Tuning an antibody against a helical patch on a monooxygenase

The site on this target, an antibiotic biosynthesis monooxygenase from Hyphomicrobiales, poses a problem of mixed chemistry. Its mostly helical surface sets acidic side chains and histidines among alanines, valines and other nonpolar residues. A binder has to cover the greasy parts while paying for any water it strips from the charged ones. The binder here is an antibody Fv. Every structure and binding outcome below comes from computational prediction, and none has been measured.

Target sequence: MAIKVVVQFKALKDRQEAFEAIMHSVSADLPGVSGCQGVEVLKDLDDACRFTLVESWENEAIHKAHIDGLIADGTWAMISGHLAEDPVSGYFQTL

Starting antibody: VH: QVQLVESGGGVVRPGRSLRLSCAASGFPFKKVDMNWVRQAPGKGLEWVAYISVGSSSIYYRDSVKGRFTISRDDSKNTLYLQMNSLRTEDTAVYYCARFTVALTPDPEEAEKSYVWGLGTTVTVSS VL: DIVMTQSPLSLSVTPGEPASISCRSSQSLEELGLDLLVDWYLQKPGHSPQLLIYLVSNRFSGVPDRFSGSGSGTEYTLKISRVEAEDVGVYYCMQNDFFTYTFGQGTKLEIK

Structure prediction before any mutation:
Amino acid sequence: MAIKVVVQFKALKDRQEAFEAIMHSVSADLPGVSGCQGVEVLKDLDDACRFTLVESWENEAIHKAHIDGLIADGTWAMISGHLAEDPVSGYFQTL
Amino acid sequence: QVQLVESGGGVVRPGRSLRLSCAASGFPFKKVDMNWVRQAPGKGLEWVAYISVGSSSIYYRDSVKGRFTISRDDSKNTLYLQMNSLRTEDTAVYYCARFTVALTPDPEEAEKSYVWGLGTTVTVSS
Amino acid sequence: DIVMTQSPLSLSVTPGEPASISCRSSQSLEELGLDLLVDWYLQKPGHSPQLLIYLVSNRFSGVPDRFSGSGSGTEYTLKISRVEAEDVGVYYCMQNDFFTYTFGQGTKLEIK
């Protein structure tokens, strides 16, 4: 069964435009990643620095491996440098 | 297959205008940022202009500001560069390019983030 | 504006010997939060540039493992452990600032 990953980001004010560019890239590229079944990238209507991603994945292990790969190649560190807070995330099953 | 094909280059006198086009295929053009890069004969690569998704952010190298206009038509999957008031120093091969930071460790998908066209030649001479 | 300065600008190498190309930024990329946003390109004669290394140290698809990248702060390096005839061309570092991009001047590699 597919699982959902929900991730919430808060970008630094002075990195907001750059982070939004990163979010556009996620929207374009994440669906092509092996084991990813889709993504919705949402920008908060009241706080331009807040973003929510709703991702669909084949299973939790595949998503964890994807994140481990981003950590290993330095991409996660680059993303994190744009954030005011640690991301909040979780794994969910559709009811 | 991912492809970028430039056109519209030619030979013009200083002070004239040209419009370059870049036809994109094989990726979701409307969801990616795009660039123009040029290379003068015997010289290095030089970034020229950038346009974001939805055309919300546009940047130029200083030497072309006010003369060049980058634009996109997402319905036609086409990037444009309008070049006005051309100077001899604008003589170059012009490439359109995608260099999005790859957000995947998968090499095959990362390839789609770094794409260059074949270039179109612009010659500005009296 | 960030300036990327390559050295050497020209390199003549006997096949099988190593080569090293450096790229120095005018400002610390680490202090700007941009230290991972350095890529390396090879432009072979008569061709469009092709990506070799992205995010400082990651080899692009199909790039031989004799190519490696490293660096931080102001100094970034591309190394070729054993130069081959097919490696001839001009090598560029590129700094990515998301909205503007800066290439080094290029390093021409030739076979001696």

HC and LC mark residues of the antibody's heavy and light chains, and numbering runs sequentially along each chain, without an antibody numbering scheme. Each mutant is compared with the parent, meaning the best design up to that point.

1. Predicted affinity after HC Thr100→Ser and HC Glu109→Asp turns out lower. In the parent, these CDR-H3 residues rest against target Ser25 and Gly32, respectively. Each mutation keeps the polar group and removes a carbon, which may sacrifice packing without easing the cost of burying a hydroxyl or a charge. The mutant cannot be placed reliably on the target, however, so its contacts are unknown and neither mutation can be singled out. The starting design remains the parent.

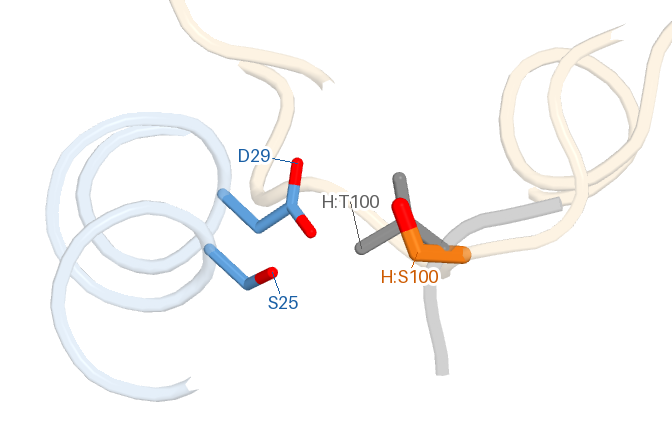
HC Thr100→Ser is overlaid on the parent's pose near target Ser25 and Asp29, with the old side chain in gray, the new one in orange and target residues in blue. Here and below, any dashes link polar atoms that lie close in one sampled model; the text goes by what most predictions agree on, which may be fewer bonds.

2. If LC Phe98→Ser is tested, it is expected to come out behind the parent. This CDR-L3 phenylalanine lies against target Ala18, Ile22 and His82, a patch well suited to a broad nonpolar ring. Serine is much smaller and polar, so it probably leaves that patch uncovered, although the model finds no dependable binding position to confirm this. The phenylalanine stays.

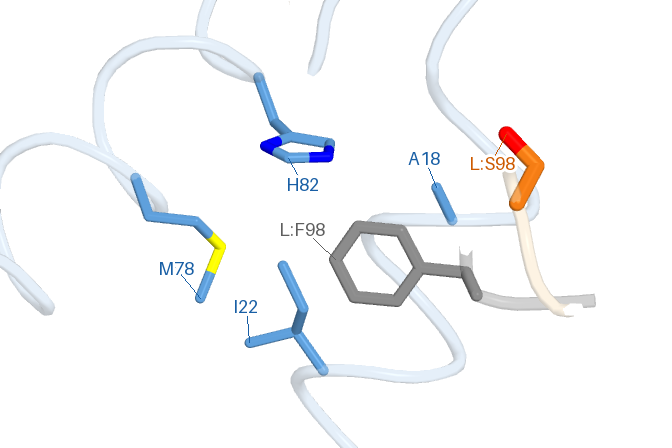
LC Phe98→Ser is overlaid on the parent's pose beside target Ala18, Ile22, Met78 and His82.

3. The computed outcome of HC Leu103→Trp is a less stable complex. The leucine, in CDR-H3, sits against target Ser25 and Val26. Tryptophan is also hydrophobic, but its rigid double ring may be too bulky for the space along this helix. That remains an inference, since the mutant's placement is uncertain. The leucine is kept.

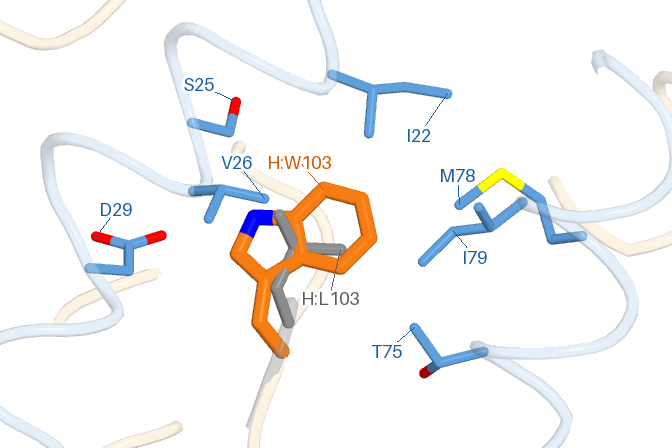
HC Leu103→Trp is shown among target residues including Ile22, Ser25, Val26, Asp29 and Met78.

4. Here HC Thr100→Gly with HC Glu109→Val raises predicted binding sharply. The glycine only grazes target Ser25, where threonine made fuller contact. The valine reaches target Asp29, Gly32 and Val33, whereas glutamate met only Gly32. Replacing an acid near target Asp29 with a nonpolar group plausibly relieves repulsion and improves packing, while glycine may let the loop settle differently. Elsewhere, HC Asp33 gains a hydrogen bond to target His24, HC Thr104 meets target Val33 and LC Phe98 meets target Ala21, though HC Val101 leaves target Met78. The credit belongs to the pair, and both mutations enter the new parent.

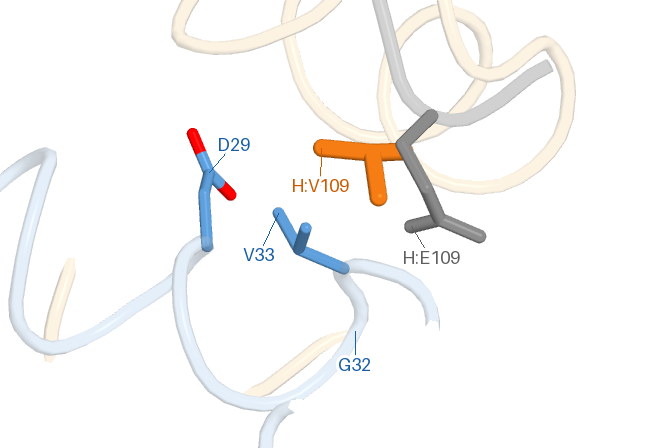
HC Glu109→Val is shown with target Asp29, Gly32 and Val33.

5. HC Ser113→Ala renders the antibody a far more potent binder in the prediction. This CDR-H3 serine hydrogen-bonds to target Asp29, which the alanine scarcely reaches. Losing a hydrogen bond can pay if the bond never made up for dehydrating its partners, or if it held a loop in an awkward position. The surrounding changes suggest that the loops resettle: HC Leu103 gains target Leu30, HC Val101 regains target Met78, and the backbone of LC Gly33 bonds to target Arg15. In exchange, HC Val109 loses target Asp29 and LC Phe98 loses target Ala21. The alanine is carried forward.

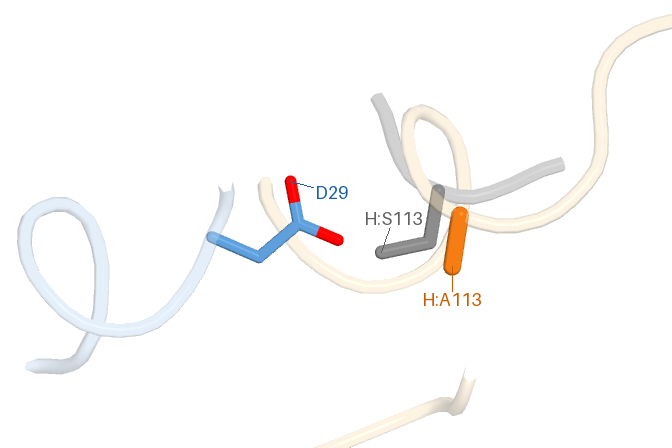
HC Ser113→Ala is shown beside target Asp29.

6. In this model, HC Gly100→Asn with HC Ala113→Asn appears to leave the antibody much worse at binding. HC Asn100 makes hardly any contact with target Ser25, just like the glycine, while HC Asn113 restores a hydrogen bond to target Asp29. CDR-H3 picks up other contacts, but in CDR-H1, HC Pro28 parts from target Ala28 and HC Asp33 from target His24. The larger side chains may shift the antibody on the helix. The result fits the earlier preference for alanine over a hydrogen-bonding residue, though the two mutations cannot be separated. Neither is kept.

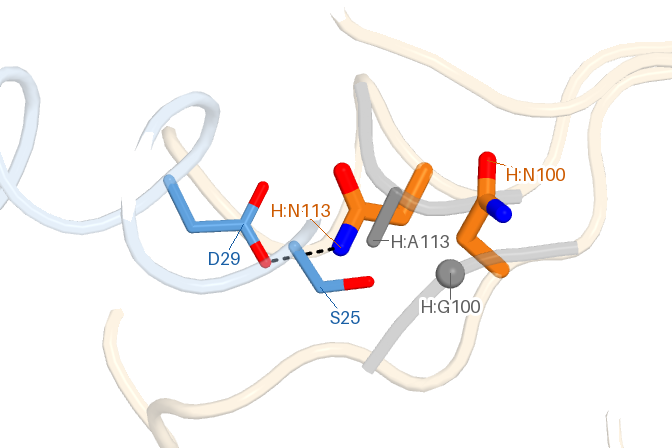
HC Gly100→Asn and HC Ala113→Asn are shown with target Ser25 and Asp29.

7. Modelled affinity following LC Leu36→Gly turns out far lower. The CDR-L1 leucine covers target Ala77 and Met78, a good nonpolar match, and glycine keeps no lasting contact there. CDR-H3 contacts also rearrange, and HC Tyr59 stops leaning on target Glu17. The likely cause is lost hydrophobic burial, perhaps compounded by a floppier loop. The parent is unchanged.

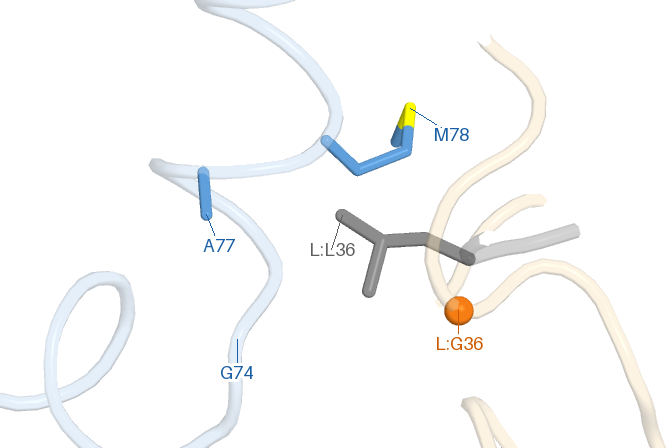
LC Leu36→Gly is shown with target Gly74, Ala77 and Met78.

8. Put to the test, HC Thr104→Val is predicted to fall far behind the parent. The CDR-H3 threonine touches target Val33, but valine finds no consistent partner. Packing is also lost between HC Asp33 and target His24, HC Val101 and target Ser25, and LC Leu55 and target Met78. Since the two side chains have nearly the same shape, the hydroxyl seems to matter, perhaps by supporting the loop's conformation. The contacts do not show how. The threonine stays.

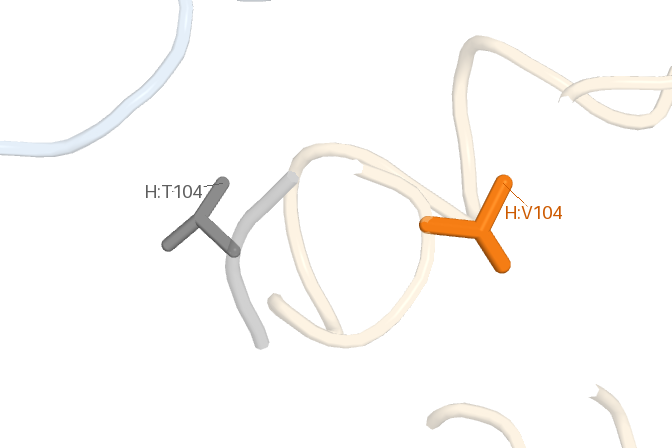
HC Thr104→Val is shown with the parent overlaid on the mutant's pose and no target residue near enough to draw.

9. The predicted effect of HC Asp33→Gln with HC Leu103→Ile is to destabilize the complex. The aspartate both hydrogen-bonds to and rests against target His24, whereas the longer, neutral glutamine merely brushes target Ala21. The leucine spans target Val26, Asp29 and Leu30, but isoleucine, which branches closer to the backbone, retains only Asp29. Either loss could explain the decline, and gains such as a hydrogen bond from HC Asp106 to the backbone of target Ser34 apparently do not compensate. Both mutations are dropped.

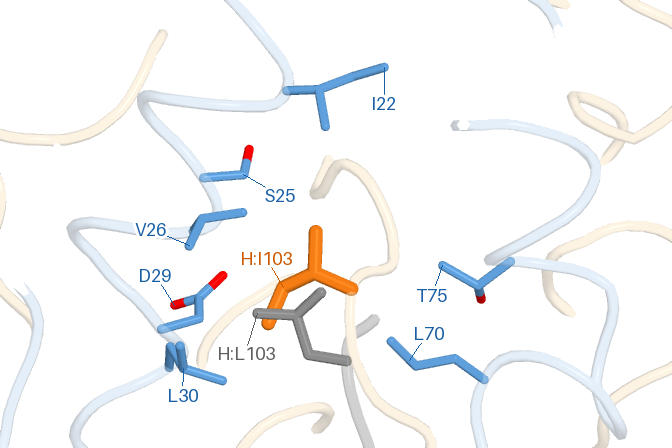
HC Leu103→Ile is shown among target residues including Ser25, Val26, Asp29 and Leu30.

10. Here HC Thr104→Val with LC Leu36→Met greatly lowers computed binding. The valine gives up target Val33 and only skims target Asp73. The methionine lies against target Gly74 instead of the leucine's partners, Ala77 and Met78. Backbone hydrogen bonds from LC Leu32 and LC Gly33 to target Arg15 also disappear. Because the valine alone causes a large predicted drop, this mutant says little about whether methionine is tolerated. The parent stands.

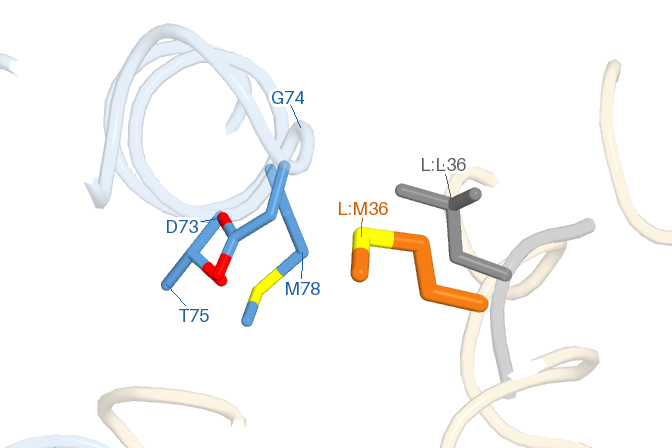
LC Leu36→Met is shown near target Asp73, Gly74, Thr75 and Met78, with the parent overlaid on the mutant's pose.

11. HC Pro28→Ile leaves the antibody's predicted binding potency about where it was. The CDR-H1 proline touches target Ala28, while isoleucine makes no persistent contact, and HC Val109 also slips off target Val33. These particular contacts therefore seem to contribute little, a reminder that touching the target does not always mean holding it. The parent keeps its proline.

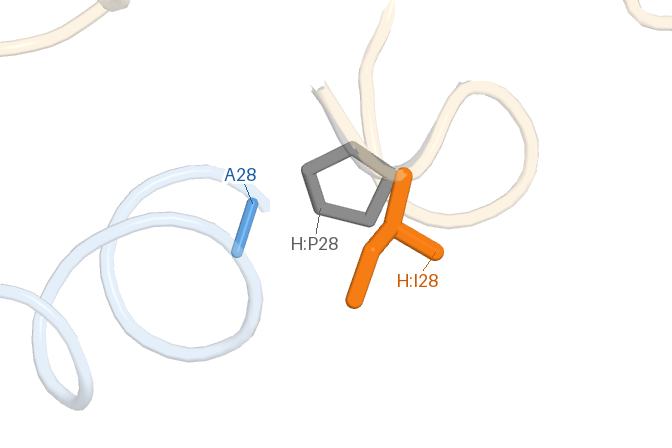
HC Pro28→Ile is shown beside target Ala28.

12. As modelled, LC Asn58→Asp appears to make the antibody worse at binding. This CDR-L2 asparagine rests on target Asp73 and hydrogen-bonds to its backbone. Aspartate is similar in size, but it lacks the amide's hydrogen-bond donor and brings a negative charge close to that acid. Repulsion and the missing bond are the likely costs, and LC Gly33 also loses its backbone bond to target Arg15. The asparagine is retained.

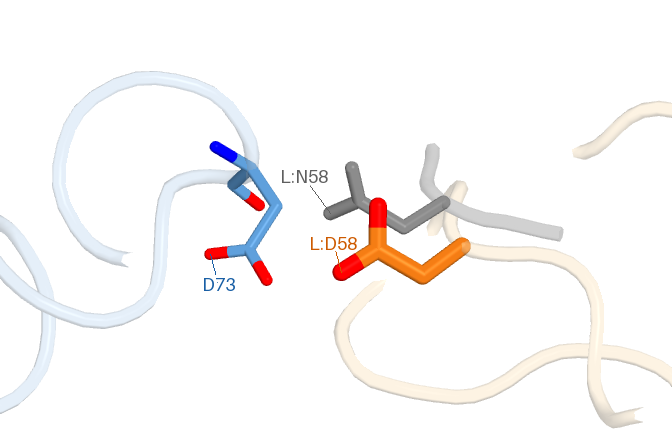
LC Asn58→Asp is shown beside target Asp73.

13. Predicted affinity following LC Gly33→Asn is essentially unchanged. The CDR-L1 glycine bonds through its backbone to target Arg15. Asparagine instead settles against target Gly81 and hydrogen-bonds to the backbone there, while HC Val101 moves from target Met78 to Ile22. This looks like an even trade of contacts, and the mutation is not carried forward.

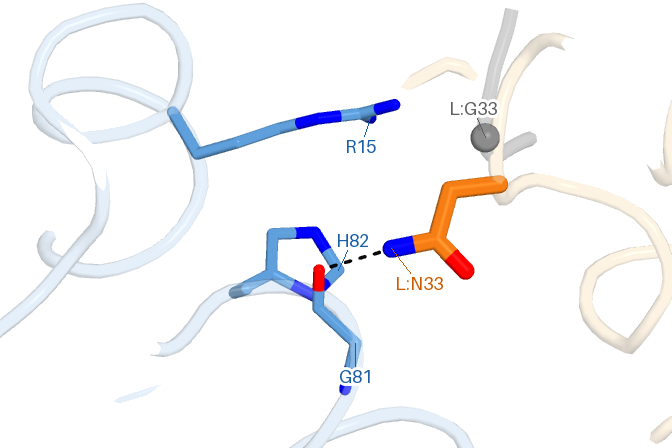
LC Gly33→Asn is shown with target Arg15, Gly81 and His82.

14. If LC Phe99→Tyr is tested, it is expected to finish roughly level with the parent. Both rings occupy the CDR-L3 position against target Glu17 and Ala18, so the added hydroxyl seems to matter little locally. LC Asp97 gains a salt bridge to target Arg15, possibly offsetting the loss of that arginine's bonds to the LC Leu32 and LC Gly33 backbone. HC Val101 again trades target Met78 for Ile22. The parent is unchanged.

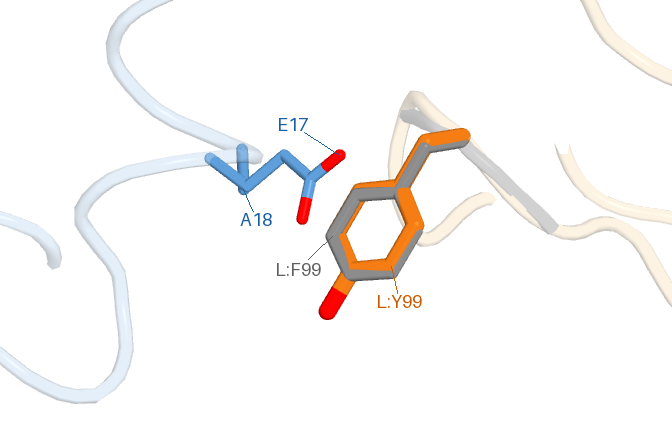
LC Phe99→Tyr is shown with target Glu17 and Ala18.

15. The modelled outcome of LC Phe99→Ile is a more stable complex. Isoleucine meets the same target residues as the ring, Glu17 and Ala18. HC Val101 shifts from target Met78 to Ile22, and LC Leu32 loses its backbone bond to target Arg15, but both changes also occur with tyrosine, so the contacts do not explain the gain. A compact, branched side chain may simply fit this helix better than either ring. The isoleucine is kept.

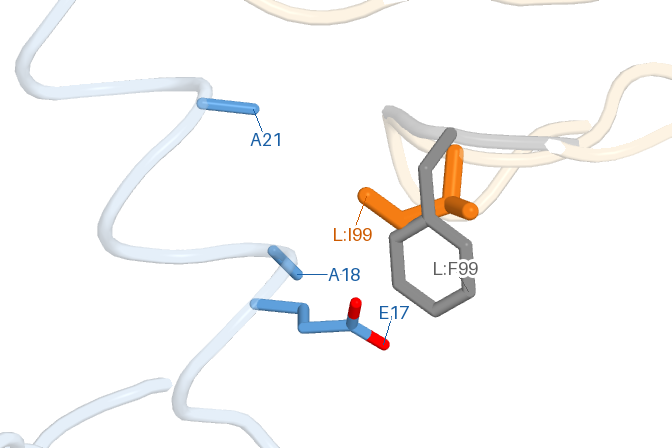
LC Phe99→Ile is shown with target Glu17, Ala18 and Ala21.

Mutant 15 is the best design in the series and is predicted to bind far better than the start. It carries HC Thr100→Gly, HC Glu109→Val, HC Ser113→Ala and LC Phe99→Ile.

Final antibody: VH: QVQLVESGGGVVRPGRSLRLSCAASGFPFKKVDMNWVRQAPGKGLEWVAYISVGSSSIYYRDSVKGRFTISRDDSKNTLYLQMNSLRTEDTAVYYCARFGVALTPDPEVAEKAYVWGLGTTVTVSS VL: DIVMTQSPLSLSVTPGEPASISCRSSQSLEELGLDLLVDWYLQKPGHSPQLLIYLVSNRFSGVPDRFSGSGSGTEYTLKISRVEAEDVGVYYCMQNDFITYTFGQGTKLEIK

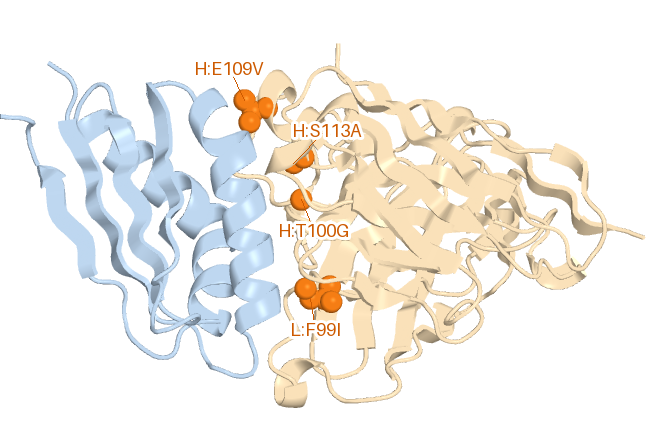
The whole final complex is shown with the target in pale blue, the antibody in pale orange and the side chains that differ from the start as orange spheres.

Against this target, the predictions favor closely fitting nonpolar side chains supported by selected polar contacts. In CDR-H3, they favor leucine at HC 103 against target Val26, Asp29 and Leu30, threonine at HC 104 beside target Val33, and a small alanine at HC 113. Valine at HC 109 and glycine at HC 100 are favored as a pair. On the light chain, they favor leucine at LC 36 over target Ala77 and Met78, a large ring at LC 98 against target Ala18, Ile22 and Met78, and a branched aliphatic residue at LC 99.

Among polar contacts, the predictions favor a neutral amide at LC 58 next to target Asp73. The best model also pairs HC Asp33 with target His24, HC Arg98 with target Asp29, and HC Ser57 and HC Tyr59 with target Glu17, though no mutant isolates their contributions. HC 28 and LC 33 tolerate the substitutions tried. The predictions argue against an acid facing target Asp73, drastic trimming of LC 36 or LC 98, tryptophan at HC 103, valine at HC 104 and, probably, a polar side chain at HC 113, even one that hydrogen-bonds to target Asp29.